# Fitting a helical minibinder to a DUF3244 protein

A tyrosine sits on a strand of the target, a DUF3244 domain-containing protein from Parabacteroides, with charged loops nearby. The first helix of a 63-residue minibinder lies across it. All structures and outcomes here are computed, with no affinity measurements behind them.

Target: MKTIKKLGNLILILTISLPCFAKKKVEFKGDFRKWIKTSTSEIPIHGWVEDNNKDLLLEFSTNLGTVQVTVTNSEGEIVYNQSIVTKPSVVISLDEEIREGATVSITDGKNLVYGEI

Starting binder: SERREMLRRLRMEILSALDEFLDKKRDAPGAPEKVDYFIGQLQVPNPDDLRRVIAAIRAEIAQ

In silico complex, binder last:
């Protein structure tokens, strides 16, 4: 069945292409237990680069107060450096695309988590 | 590029060293100001200067 094979190949190509349009997760590191005094092993901060590659979505599963967020692009330029009040969902819009090799740090001056995009 | 990868590794090393600094020195006088200063040094584009930043953080840890 030639038509079925063509549809199968098209579906495979589309499946392979799907990661190119998905959000890119930021894997955060750091010892957050000194920040929020919890016994859980899960870092309470999650981050993604949205499909437009210009928006950094941060999700805070607990209130961390006011934190400074710094984004450095892969060439070493700081492209965002602002204090934010943590909310369950915060969107940070940049003036340039967030590319592989960029770094994100989140600190209140006494605690730090950080990740690489 | 090889330079981009080197800068990336050095910046991640700075952030890792800052995490250790806070683990050991978060209550020391001026610690938040030092964190702010070292975060600003991530923008330095020269690998040798980034290595000096790492050494400076490690010296702060050793004090």
């Amino acid at each position: 069945m030639k038509t079925i094979k063509k549809l199968g190949n098209l579906i495979l190509i589309l499946t392979i292409s799907l990661p190119c349009f998905a959000k890119k997760k930021v894997e955060f590191k750091g010892d957050f237990r000194k920040w929020i005094k919890t016994s859980t092993s899960e870092i309470p901060i999650h981050g993604w680069v949205e499909d437009n590659n210009k928006d950094l979505l941060l999700e805070f599963s607990t209130n961390l107060g006011t934190v400074q967020v710094t984004v450095t692009n892969s060439e070493g330029e700081i492209v965002y450096n602002q204090s934010i009040v943590t909310k369950p969902s915060v969107v940070i819009s940049l003036d340039e695309e967030i590319r592989e090799g960029a770094t994100v740090s989140i600190t209140d001056g006494k605690n730090l988590v950080y990740g690489e995009i | 590029s090889e330079r981009r990868e080197m800068l990336r590794r050095l910046r991640m090393e700075i952030l890792s060293a800052l995490d250790e600094f806070l683990d050991k020195k978060r209550d020391a006088p001026g610690a938040p100001e030092k964190v702010d200063y070292f975060i600003g040094q991530l923008q330095v584009p020269n690998p040798d200067d980034l290595r000096r930043v790492i050494a400076a953080i490690r010296a702060e840890i050793a004090q």

Each design applies swaps to the binder that is the running best.

## Helix 1 and the central tyrosine

Binder D19 rests against target G30 and Y114, while L42, on helix 2, grazes target T72 and G76. What does D19L/L42Y do?

Prediction: Computed binding drops sharply, and no reliable pose emerges. Either swap could be responsible.

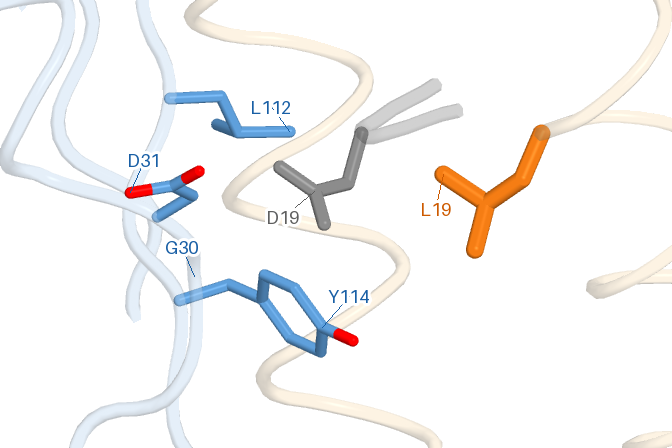
D19L overlaid on the earlier pose, with the old side chain gray, the new one orange, and target G30, D31, L112 and Y114 blue. These views use one predicted model apiece and draw its polar contacts as dashes; the discussion ignores those that don't recur across predictions.

Binder L22 nestles against target K110, N111 and L112. How does L22E fare?

Prediction: A large predicted loss, with no dependable placement. Despite the nearby lysine, this spot probably needs nonpolar contact and penalizes a partly buried charge.

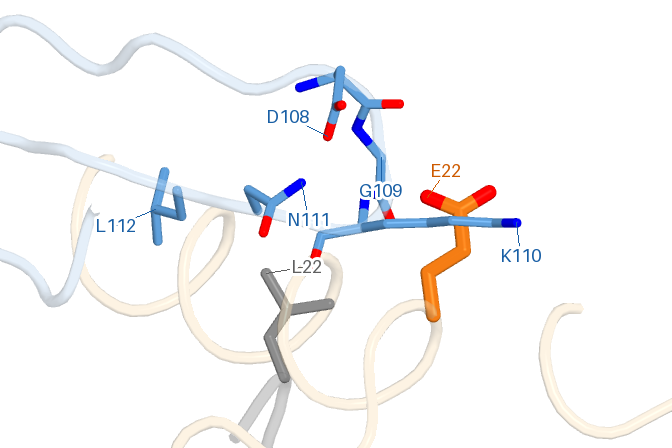
L22E on the earlier pose, beside target K110, N111 and L112.

Binder D23 lies near target D31, another acid. What if it changes along with D19, the neighbor of target G30 and Y114, in D19L/D23E?

Prediction: The modelled interaction gets stronger, and this becomes the running best. L19 adds contact with target D31 and L112, while E23 only brushes D31 and R33. Better packing and less repulsion may both contribute, which casts suspicion on L42Y in the first design.

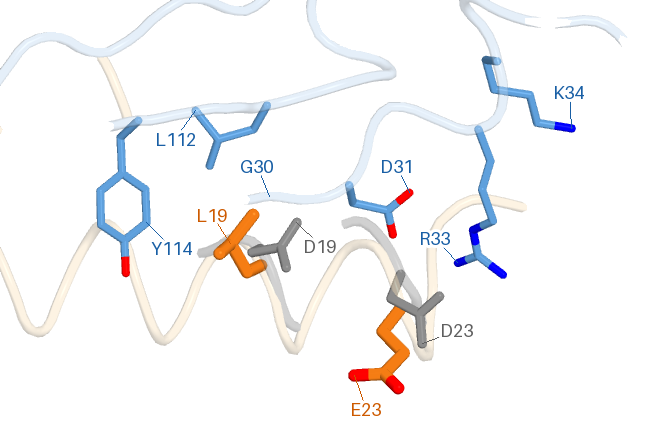
D19L/D23E near target G30, D31, R33, L112 and Y114.

## Along both helices

Binder R8 forms a salt bridge with target E116, and Q43 leans on target I78. What follows from R8M/Q43Y?

Prediction: The pair is expected to hurt badly. The model cannot place the binder reliably, and neither swap can be singled out.

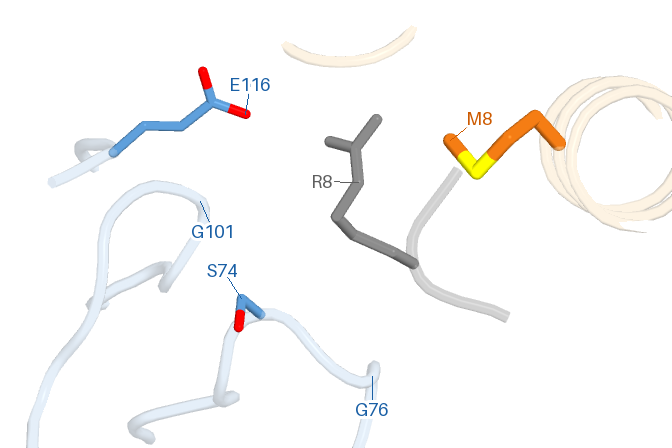
R8M on the earlier pose, near target G101 and E116.

Binder L19 touches target G30, D31, L112 and Y114; L42 skims target T70, I78 and S105. How about L19F/L42M?

Prediction: Computed binding falls steeply, leaving the pose uncertain. A rigid ring may crowd position 19, though the methionine could also be at fault.

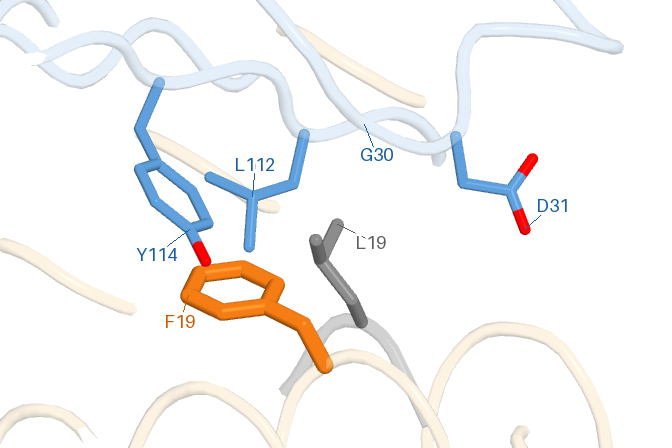
L19F on the earlier pose, among target G30, D31, L112 and Y114.

R8E/R11V replaces two binder arginines, one paired with target E116 and the other hydrogen-bonded to the target's G76 backbone. What happens?

Prediction: The modelled interaction gets much weaker, with no settled pose. E8 might repel E116, and a valine side chain cannot donate R11's hydrogen bond.

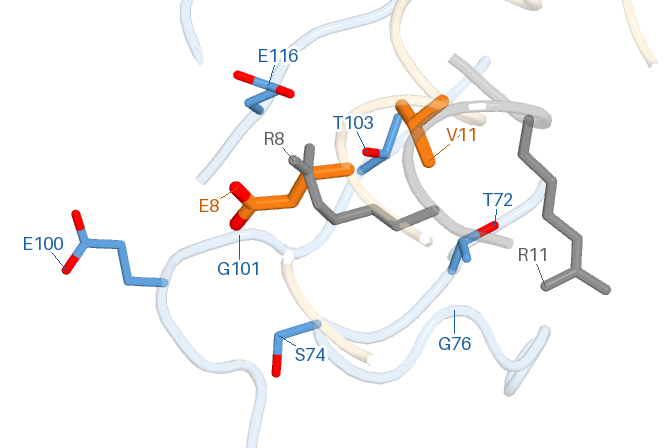
R8E/R11V on the earlier pose, near target G76, G101 and E116.

Binder L18 and L19 both touch target L112, with L19 also reaching G30, D31 and Y114. What is the effect of L18P/L19Y?

Prediction: A heavy predicted loss, and no trustworthy complex. Proline probably disrupts the helix, and tyrosine may be too bulky.

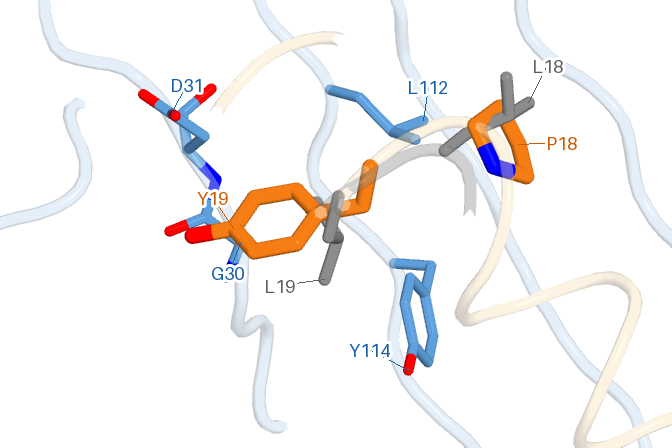
L18P/L19Y on the earlier pose, beside target L112 and Y114.

## The flanking loops

Binder V35, on helix 2, sits against target G109. Does V35T matter?

Prediction: Computed binding goes far down, and the placement becomes unreliable. Threonine is nearly valine's shape, so polarity is the likely problem, either at the interface or within the binder's own fold.

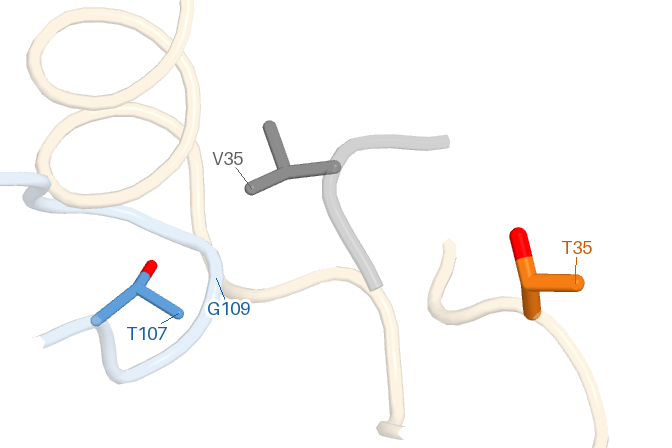
V35T on the earlier pose, near target T107 and G109.

Binder R4 makes a salt bridge to target E75, while M12 covers target T103, Y114 and E116. Where does R4K/M12D lead?

Prediction: The modelled interaction gets weaker. K4 touches target S74 instead of E75, and D12 has no steady partner. Losing either the bridge or methionine's nonpolar surface could explain it.

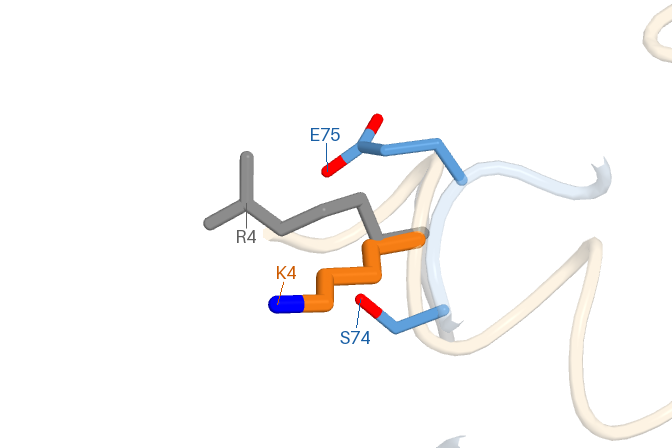
R4K near target S74 and E75, with the old binder overlaid on the new pose.

Binder loop residue R26 pairs with target D31, lies against R33 and K34, and hydrogen-bonds to the K110 backbone. What does R26E bring?

Prediction: A large predicted loss, without a credible pose. Although positive neighbors might welcome an acid, glutamate cannot donate that hydrogen bond and may repel D31.

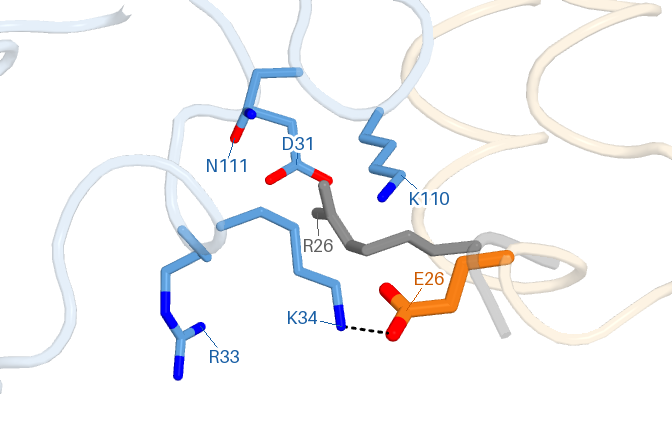
R26E with target D31, R33, K34 and K110.

## The strands and their edges

Binder L15 contacts target S105 and Y114, and V35 meets target G109. How does L15V/V35T compare with the running best?

Prediction: Computed binding is much lower, and the pose is unresolved. V35T did this alone, so little is learned about L15V.

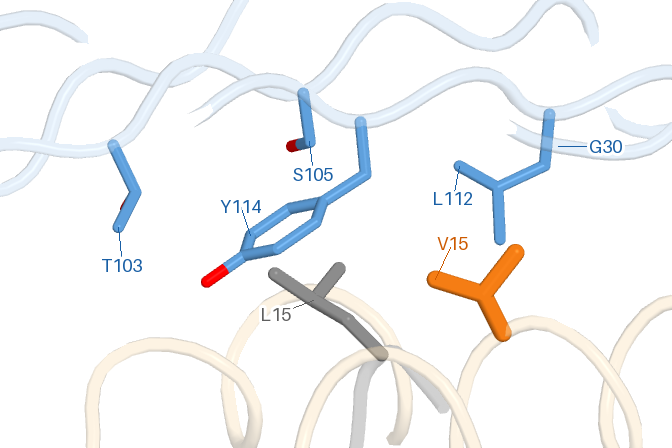
L15V near target S105, L112 and Y114.

Binder L19 lies among target G30, D31, L112 and Y114. What comes of L19Q?

Prediction: Computed binding goes up, and the swap is carried forward. Q19 still touches L112 and Y114 and hydrogen-bonds to the backbones of target K29 and L112. Its amide probably satisfies polar groups that leucine could only cover. Binder R26 also trades its bridge to target D31 for a hydrogen bond to N111.

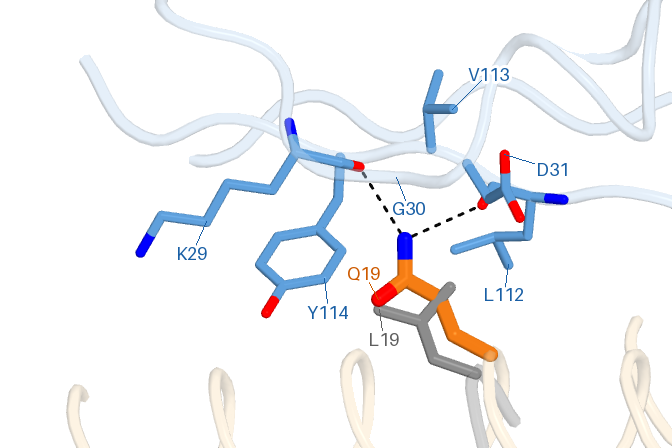
L19Q with target K29, L112 and Y114.

Binder E23 now forms a salt bridge with target K34, and L42 grazes target T72 and G76. What about E23H/L42F?

Prediction: The modelled interaction weakens greatly. H23 touches K34 without the bridge, F42 rests on T72, and binder Q19 loses its packing against target L112. The missing charge pair, or a shift forced by the ring, may be responsible.

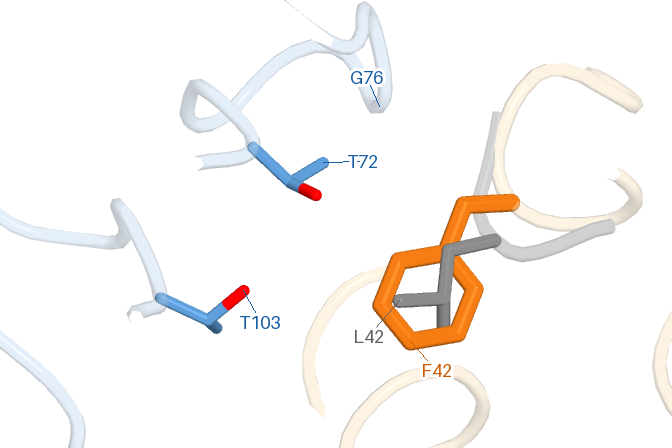
L42F near target T72, G76 and T103.

## The binder's connecting loop

Binder S16 brushes target Y114, while R26 hydrogen-bonds to target N111 and the K110 backbone. Does S16F/R26W help or hurt?

Prediction: It is expected to hurt. F16 still hardly reaches Y114, and W26 lies against K110 with neither hydrogen bond. Added aromatic surface apparently fails to replace those bonds.

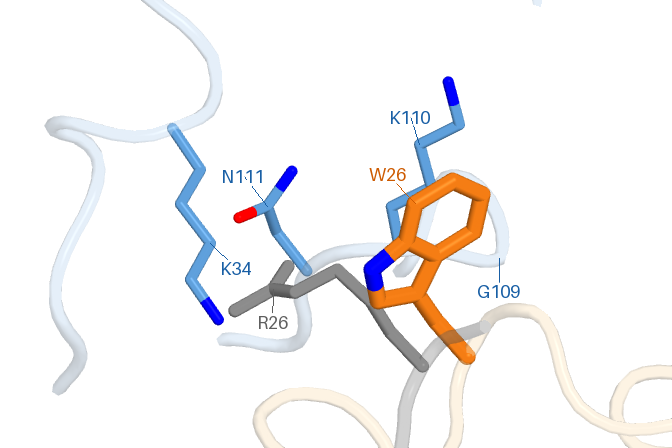
R26W beside target K34, K110 and N111.

Binder L22 and R26 both engage target K110 and N111, and L22 also meets L112. What results from L22F/R26L?

Prediction: Computed binding plunges, and no convincing pose remains. Leucine lacks arginine's hydrogen-bond donors, and phenylalanine may crowd the target loop.

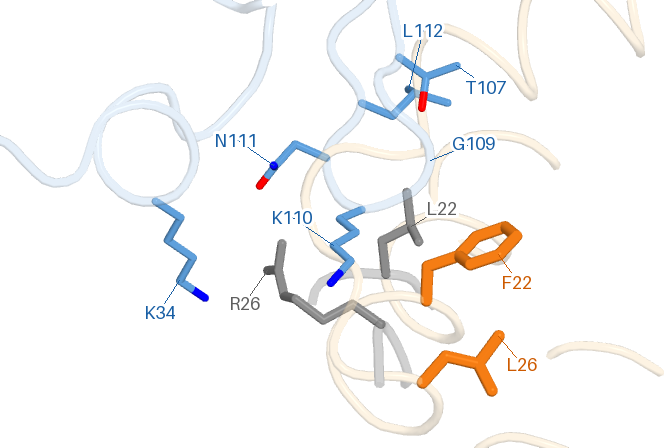
L22F/R26L on the earlier pose, near target K110, N111 and L112.

## The center and ends of the interface

Binder Q19 bonds to the backbones of target K29 and L112, and P32 sits on target G109. How does Q19L/P32Q turn out?

Prediction: A large predicted loss, with the placement in doubt. Leucine gives up the hydrogen bonds, but it supported a pose before, so P32Q probably contributes.

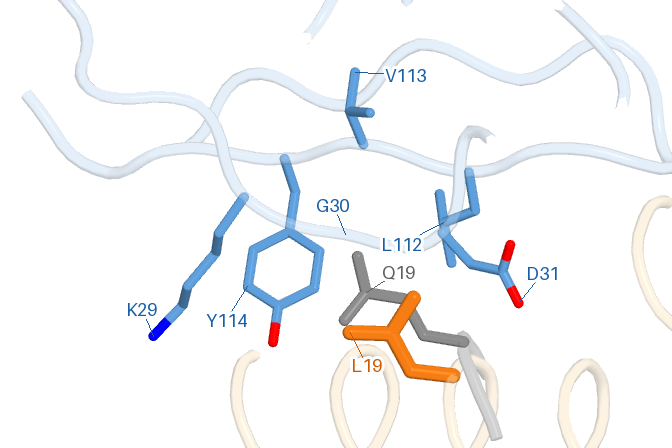
Q19L with target K29, L112 and Y114.

Binder R8 pairs with target E116, and P32 touches target G109. What does R8L/P32R do?

Prediction: The modelled interaction gets much stronger, giving a new running best. L8 meets target G101, while R32 keeps the G109 contact and hydrogen-bonds to target Q68, replacing binder D36 there. Binder D27 gains a salt bridge to target K110. Either swap may drive the gain, and the E116 bridge seems dispensable here.

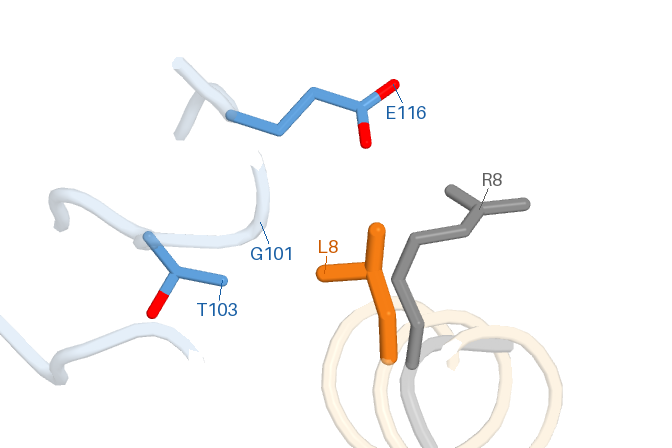
R8L near target G101, T103 and E116.

Binder L8 rests on target G101, and Q19 holds the backbones of target K29 and L112. What happens with L8R/Q19A?

Prediction: Computed binding goes down. R8 regains its bridge to target E116, but A19 touches only target G30, and binder R26 loses its bond to target N111. The restored bridge apparently cannot offset what is given up.

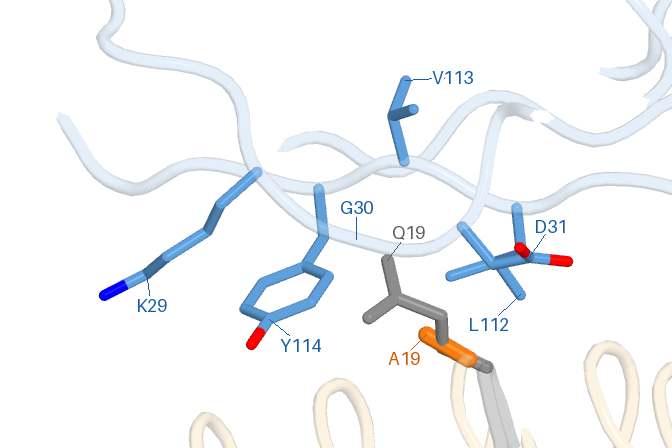
Q19A with target K29, G30, L112 and Y114.

## The whole interface

The best design carries R8L/D19Q/D23E/P32R. Its interface is confidently modelled, and its predicted binding is far stronger than the starting binder's.

Final binder: SERREMLLRLRMEILSALQEFLEKKRDAPGAREKVDYFIGQLQVPNPDDLRRVIAAIRAEIAQ

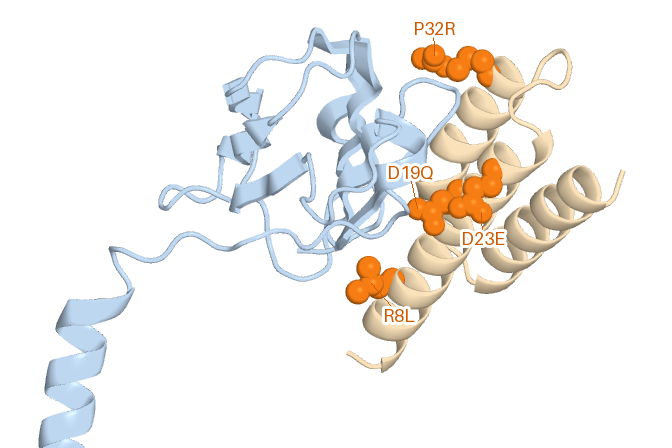
The final complex, with the target pale blue, the binder pale orange, and side chains changed from the start as orange spheres.

The predictions favor nonpolar contact around target Y114, supplied by binder M12 and L15, alongside hydrogen bonds to the target's backbone. Single swaps give the clearest guidance: glutamine over leucine at binder position 19, leucine over glutamate at 22, arginine over glutamate at 26, and valine over threonine at 35. Leucine at 8 and arginine at 32 are favored as a pair. Binder R4 and R11 engage the loop around target E75, while I39, L42 and Q43 rest on target T70, T72 and I78, though none of these was tested alone.

The predictions argue against acids at binder positions 22 and 26 and added polarity at 35. With less certainty, because the swaps came in pairs, they also disfavor an acid at 12, proline within helix 1, and aromatic rings at 19 or 42.